The target was IMP cyclohydrolase from Thermotogales.

Target sequence: MNIKRALISVSNKSRIVDFAKKLEEFGVEIISTGGTAKLLEENGIRVKRVSKITGFPEILGGRVKTLHPKIFGAILAKFDNKEHLRDLSENDIVPIDMVVVNLYPFEKVAKETRNEETLIENIDIGGVSLLRAAAKNYRDVVVISDPEDYEKVIRSLEECGDVPLQKRRIFALKAFYRTMKYDAEIHSVLSELFASENF

Starting nanobody (VHH), numbered sequentially like the target: QVQLVESGGGMVQPGGSLRLSCAASGFDFGDYGMSWVRRAPGKGPEWVSVITDDEEYISYADSVEGRFTISRDNAKNTLYLQMNSLKPEDTALYYCARNAIFNYTFIDYWGQGTQVTVSS

Structure prediction before any mutation:
């Protein structure tokens, strides 16, 4: 089976426990961090923590958690490129075959506060970057940004032991659409805020 | 919609113990770091402790380390502060606080506080 390791970090927890359990039944190793990792562990799922993979702590008050070469190298390597495979081997990087990430809507943050500093500290960089990296490398990495797609993944694994390229392309487009909308949400909120403060 | 409601404060003698609780609602508690902050009479706020969403990072102010223990129960949406070996200088209004989702050194919401008084 080509799907051996999945990185899971989700804001919307809907159906994530059931999805992770089914992935585990297919022999997929689960990598996670934060509240997602805690939730999965509390439900009996074996999770490898991101900090264990990187050997690097969270820094800057948690503003840097998943932004590490061992994570992004694991996502961005092209498996038909021998130099990439050598880079992985020489740096003890194990591939990540699936990235499951969904983003908290920035507009919901903006409904709770108009404080500029609070809004800035609620901008997600790590999740956005994971989505974009996985979507860029869609031939080798399945990217799931929408809980409605969990069942499609499971059916593909049941039917052919993998996720076919046509579905990988669709999932990549959905991921890029989500990051585009996420940035538009941030831009819209900050534009209104900055205009009212006479920048 | 975000609500943080502290309880468990009261009057206690030096060397005594108290356990503070904070009931959280209106947000996905398991995704946020949480802090305790206190305000002594006539003083500004003093950070006391922080615990991350996954409990992998816990830190204390030097003045309370070894005496206070922060903990959380994500299933109950509750934050705790066990305070042992209390001193008169621990007298303060204790606030439950939520950290920003991507920065556990930044506080974005505060509770109303619960009073702790340590006196003979």
């Amino acid at each position: 089976m080509n799907i051996k390791r999945a990185l899971i970090s989700v804001s919307n927890k809907s159906r994530i426990v059931d999805f992770a359990k089914k992935l585990e039944e297919f022999g997929v190793e689960i990598i996670s961090t934060g509240g997602t990792a805690k939730l999965l562990e509390e439900n009996g799922i074996r999770v490898k923590r991101v900090s264990k993979i990187t050997g690097f702590p969270e820094i800057l008050g948690g503003r840097v958690k998943t932004l590490h070469p061992k994570i992004f190298g694991a996502i961005l390597a092209k498996f038909d490129n021998k130099e990439h495979l050598r880079d992985l081997s020489e740096n003890d990087i194990v591939p990540i075959d699936m990235v499951v990430v969904n983003l908290y809507p920035f507009e919901k943050v903006a409904k709770e506060t108009r404080n500029e500093e609070t809004l800035i500290e609620n901008i997600d960089i790590g999740g956005v970057s994971l989505l974009r990296a996985a979507a860029k490398n869609y031939r080798d990495v399945v990217v799931i940004s929408d809980p409605e797609d969990y069942e499609k993944v499971i059916r593909s694994l049941e039917e052919c032991g993998d996720v076919p390229l046509q579905k990988r392309r669709i999932f990549a487009l959905k991921a890029f659409y989500r990051t585009m909308k996420y940035d538009a949400e941030i831009h819209s909120v900050l534009s209104e805020l900055f205009a009212s403060e006479n920048f | 919609q975000v609500q943080l409601v502290e309880s468990g404060g009261g009057m206690v003698q030096p060397g005594g113990s108290l356990r503070l609780s904070c009931a959280a609602s209106g947000f996905d508690f398991g995704d946020y770091g949480m802090s305790w902050v206190r305000r002594a009479p006539g003083k500004g706020p003093e950070w006391v402790s922080v615990i991350t969403d996954d409990e992998e990072y816990i830190s204390y102010a030097d003045s309370v380390e070894g005496r206070f223990t922060i903990s959380r129960d994500n299933a109950k949406n509750t934050l705790y502060l066990q305070m042992n070996s209390l001193k008169p200088e621990d007298t303060a209004l204790y606030y439950c606080a939520r950290n920003a989702i991507f920065n556990y050194t930044f506080i974005d919401y505060w509770g109303q506080g619960t009073q702790v008084t340590v006196s003979s």

All structures and binding outcomes here were computed predictions, and none was measured in an experiment.

The first candidate carried T105N in CDR3, and computed binding stayed about level. Threonine and asparagine both only grazed target G61, so exchanging these small polar side chains altered little. The starting nanobody remained the best design so far.

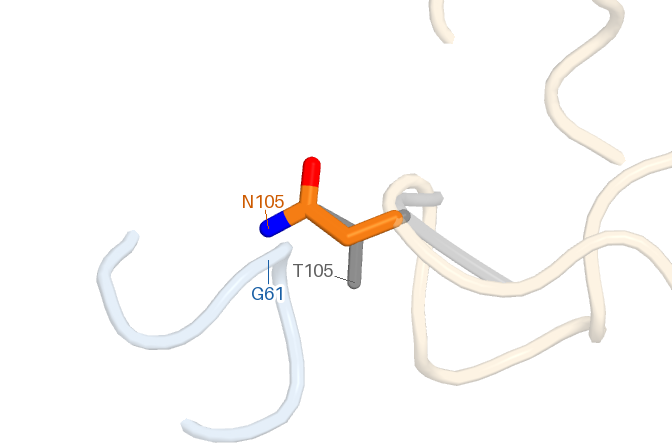
T105N beside target G61, with the old side chain in gray, the new one in orange and the target in blue. These views use one predicted model apiece and draw its polar contacts as dashes; the text counts only contacts that most of the models share.

With I101L in CDR3, the modelled interface improved. Isoleucine had rested against target N122, whereas leucine lay against target Y104 and made a backbone hydrogen bond to N122. Moving the side-chain branch away from the backbone probably let an equally hydrophobic residue fit better. The mutation was kept.

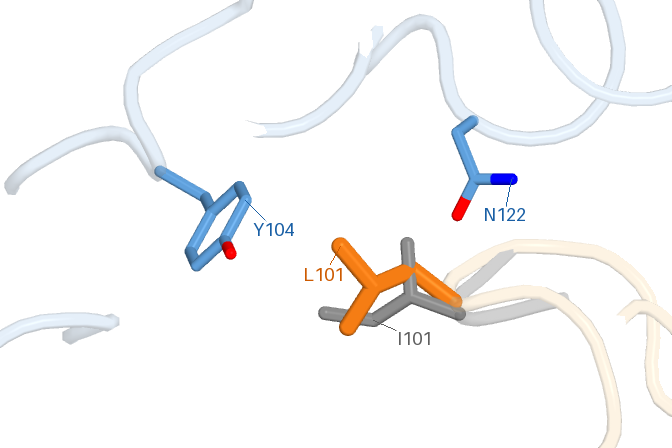
I101L with target Y104 and N122.

N103G in CDR3 was predicted to destabilize the complex. Asparagine had contacted target R63 and E121 and hydrogen-bonded to E121, while glycine only skimmed the target loop from G61 to R63. Binder F102 also lost its backbone hydrogen bond with R63. A new hydrogen bond from binder E56 to target S51 apparently did not compensate, and N103 stayed.

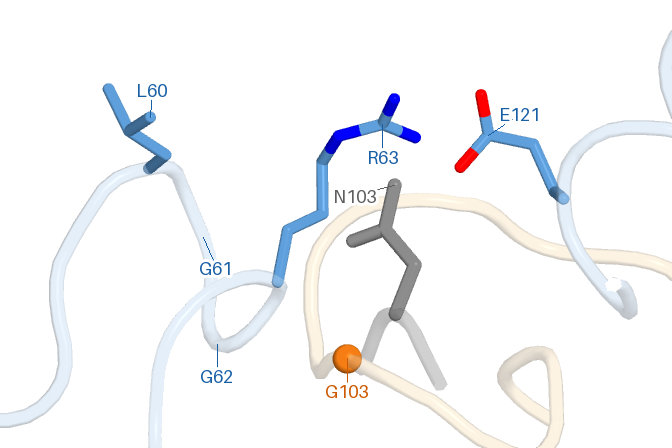
N103G near target L60, G61, G62, R63 and E121.

The next candidate combined D31Y, D54E, L101I and N103L across all three CDRs, and computed binding fell sharply. No reliable pose emerged, so the new contacts were unknown. The replaced residues had supplied salt bridges to target K13 and R49, packing against target Y104 and a hydrogen bond to target E121. No single mutation could be blamed, and all were dropped.

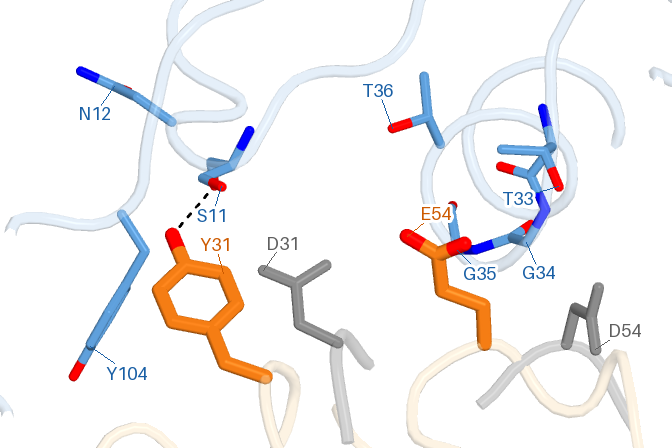
D54E and D31Y, with target residues including S11, T33, G34, G35 and Y104.

For Y32M, D53S, D54N and F102D together, the predicted effect was strongly negative, and the binder could not be placed with confidence. The set removed two CDR2 carboxylates near target G34 and G35, one of them paired with target R49. It also put a charge where binder F102 had nestled against target N122, I123 and D124. Either change may have been costly, and the set was discarded.

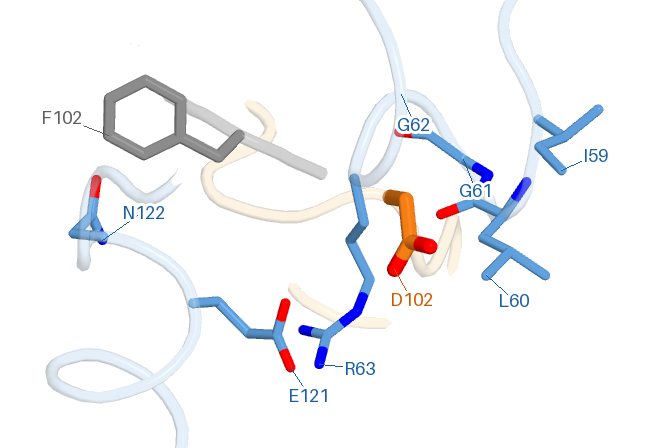
F102D laid onto the earlier design's pose, near target I59 to R63, E121 and N122.

D108E in CDR3 left the modelled interface about as good as before. The longer acid kept the contact with target T118 and reached target N122 with a hydrogen bond, but that bond brought no evident benefit. D108 was retained.

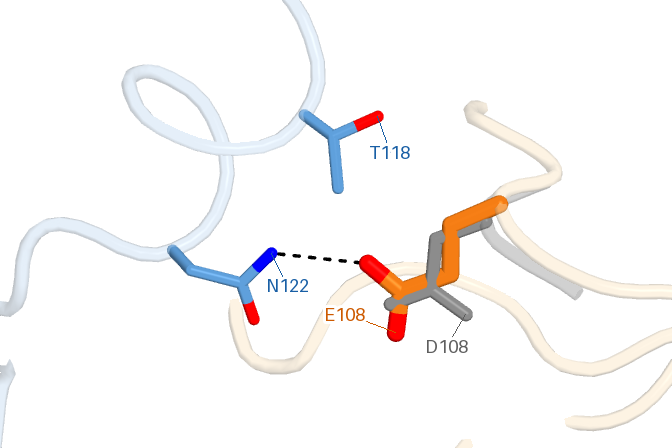
D108E with target T118 and N122.

A candidate bearing G30Y, D31N, E55D and F102H was expected to be a stronger binder. In CDR1, G30 had hardly reached target G35, while tyrosine spread over target K13, L39 and E42 and hydrogen-bonded to E42. N31 exchanged the aspartate's salt bridge with K13 for hydrogen bonds to target S11 and K13. In CDR2, D55 preserved the salt bridge to target K38. In CDR3, H102 kept the ring's packing against target N122, I123 and D124, and its backbone hydrogen bond moved from target R63 to E121. This candidate alone could not apportion the credit, and all four mutations entered the best design so far.

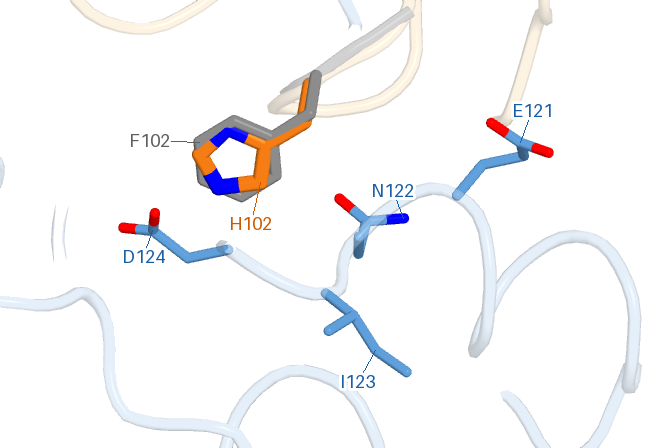
F102H among target E121, N122, I123 and D124.

After N31L in CDR1, the modelled interface deteriorated greatly. Leucine touched target S11 and Y104, but its hydrocarbon side chain could not replace the hydrogen bonds to S11 and K13. Neighbouring binder Y30 also lost hold of target L39 and E42, suggesting that N31 helped position the loop. Asparagine stayed.

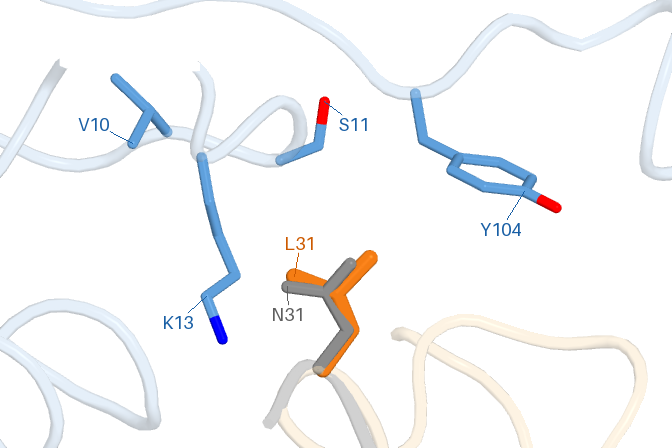
N31L with target V10, S11, K13 and Y104.

G33S in CDR1 had an essentially neutral predicted effect. Neither residue made a lasting contact with the target, and although binder Y30 came away from target K13, that seemed to matter little. The serine was not adopted.

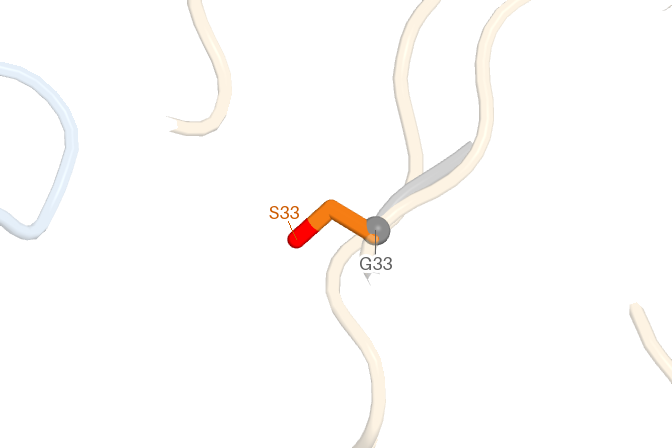
G33S, with no target residue close enough to be drawn.

D28W, D53L, D54T and L101T were jointly predicted to destabilize the complex severely. W28 lay against target K13 without the former salt bridge. L53 and T54 lost the hydrogen bonds to the target backbone at G35 and G34, and target R49 lost its salt bridges to binder positions 54 and 56. T101 gave up the packing against target Y104. The loss of so much polar pairing was a plausible cause, though the mutations were not separated. None was kept.

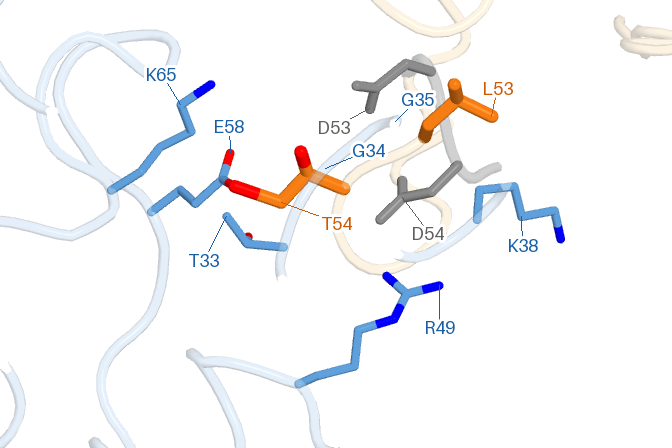
D54T and D53L, with the old binder laid onto the new pose, near target G34, G35, K38, R49 and E58.

Computed binding went down with N103S in CDR3. Serine only brushed target G61 and E121, losing the asparagine's packing against R63 and its hydrogen bond to E121. Taken with the glycine result, this suggested that the position needed reach as well as polarity. N103 again stayed.

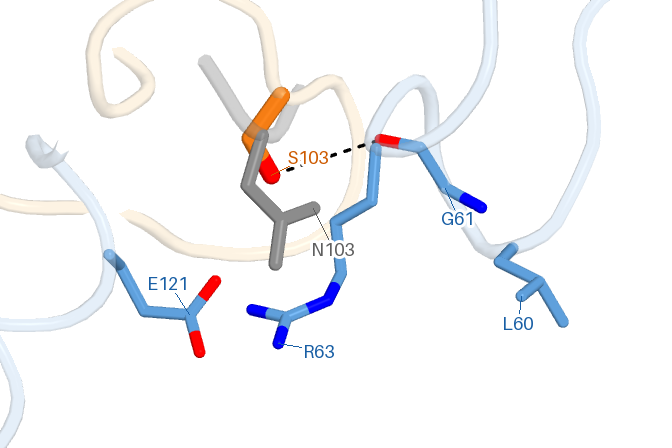
N103S with target L60, G61, R63 and E121.

The candidate with D54E alone, in CDR2, was expected to be a much weaker binder. Glutamate kept the hydrogen bond to target G34 and the salt bridge to R49, added contacts with T33 and, like aspartate, sat near the negative charge of target E58. Elsewhere, binder E56 and Y30 lost their packing against R49 and K13, respectively. These modest shifts did not explain so large a drop. D54 was retained.

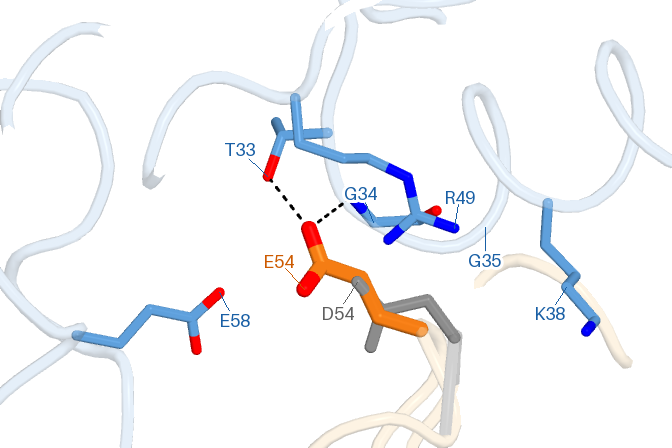
D54E among target T33, G34, G35, K38, R49 and E58.

Combining E56W, L101D, H102W and Y109N had a large negative predicted effect and gave no dependable pose. The set removed a salt-bridge partner of target R49, put a charge where leucine had met target Y104, enlarged the ring beside target I123 and replaced a tyrosine bonded to the backbone of target E112. Their separate costs were unknown, and all were rejected.

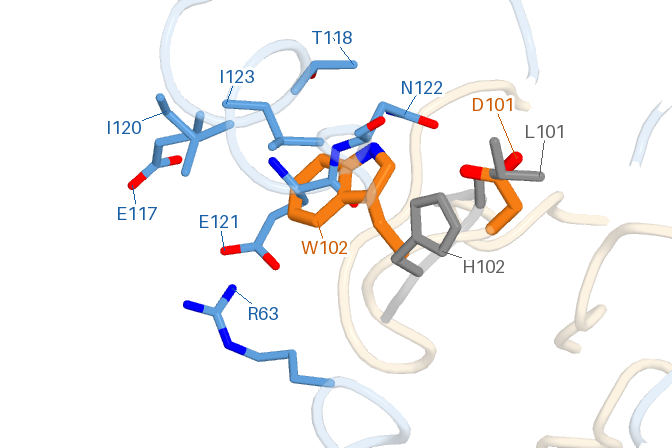
H102W and L101D laid onto the earlier design's pose, with target residues including R63, E121, N122 and I123.

F106V in CDR3 was predicted to stabilize the complex. Phenylalanine had lain along the target helix at E117, T118 and E121. Valine touched only E121, and binder D108 regained contact with T118. A smaller side chain may have let the loop settle more comfortably against this acidic helix. This became the best design so far.

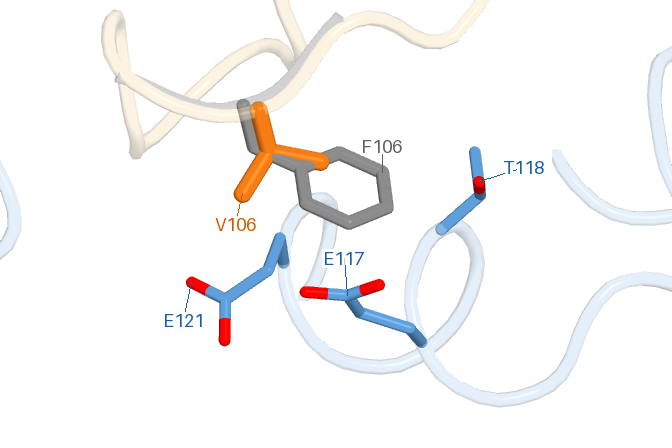
F106V beside target E117, T118 and E121.

With Y32M, D54Y, H102R and D108P, computed binding dropped steeply, and the binder's placement was too uncertain to read contacts. Tyrosine could not replace the salt bridge from D54 to target R49, arginine removed the ring beside target I123, and proline may have constrained CDR3 near target T118. These explanations remained untested, and the set was dropped.

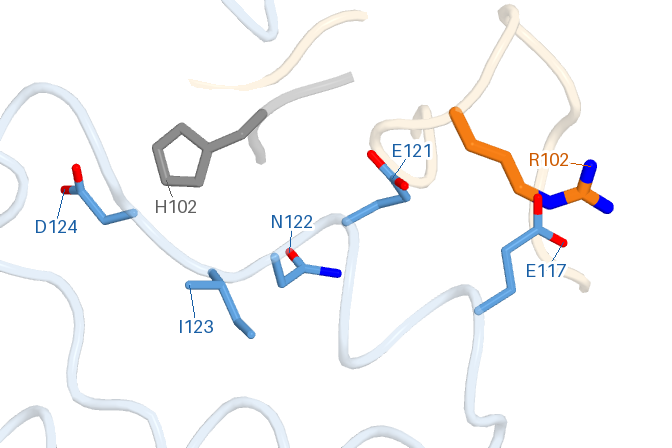
H102R laid onto the earlier design's pose, near target E117 and E121 to D124.

Under the CDR1 reversion Y30G, the modelled interface deteriorated. Glycine made only glancing contact with target K13 and G35, losing the packing against L39 and E42 and the hydrogen bond to E42. Binder R72 also came near the like charge of target K38. This isolated a contribution from the tyrosine, which was kept.

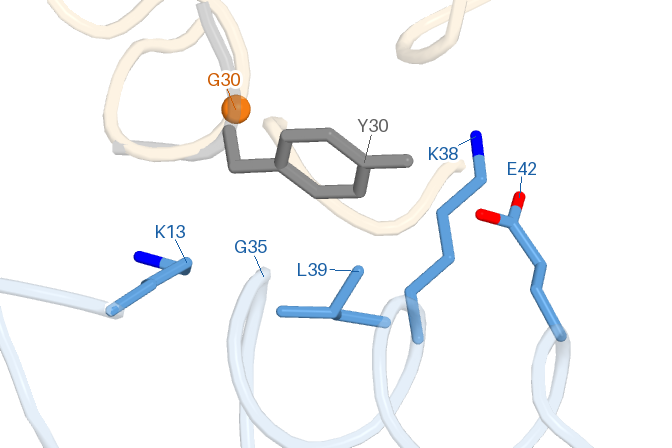
Y30G with target K13, G35, K38, L39 and E42.

The best design overall carried G30Y, D31N, E55D, I101L, F102H and F106V. It was expected to be a much stronger binder than the start, with moderate confidence in its modelled interface.

Final sequence: QVQLVESGGGMVQPGGSLRLSCAASGFDFYNYGMSWVRRAPGKGPEWVSVITDDDEYISYADSVEGRFTISRDNAKNTLYLQMNSLKPEDTALYYCARNALHNYTVIDYWGQGTQVTVSS

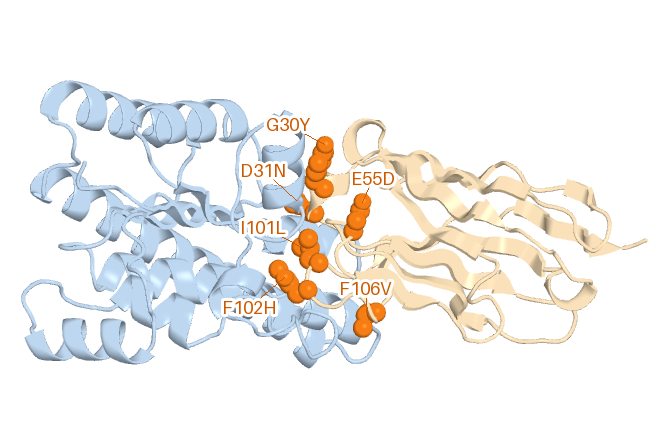
The whole final complex, with the target in pale blue, the binder in pale orange and side chains that differ from the start as orange spheres.

The predictions favored a binder that engaged this target with all three CDRs. In CDR1, they favored tyrosine at 30 against target L39 and E42, and a hydrogen-bonding asparagine at 31 facing target S11 and K13, with binder D28 also pairing with K13. In CDR2, the preferred design kept acids from 53 to 56 against target G34, G35, K38 and R49, with aspartate specifically at 54. In CDR3, the predictions favored leucine at 101 against target Y104, asparagine at 103 reaching target E121, and compact valine over phenylalanine at 106. Histidine or phenylalanine fitted at 102 against target N122 to D124. The predictions argued against leucine at 31, a longer acid at 54 and smaller residues at 30 or 103, and against combinations that stripped CDR2 acids while also changing 101 or 102.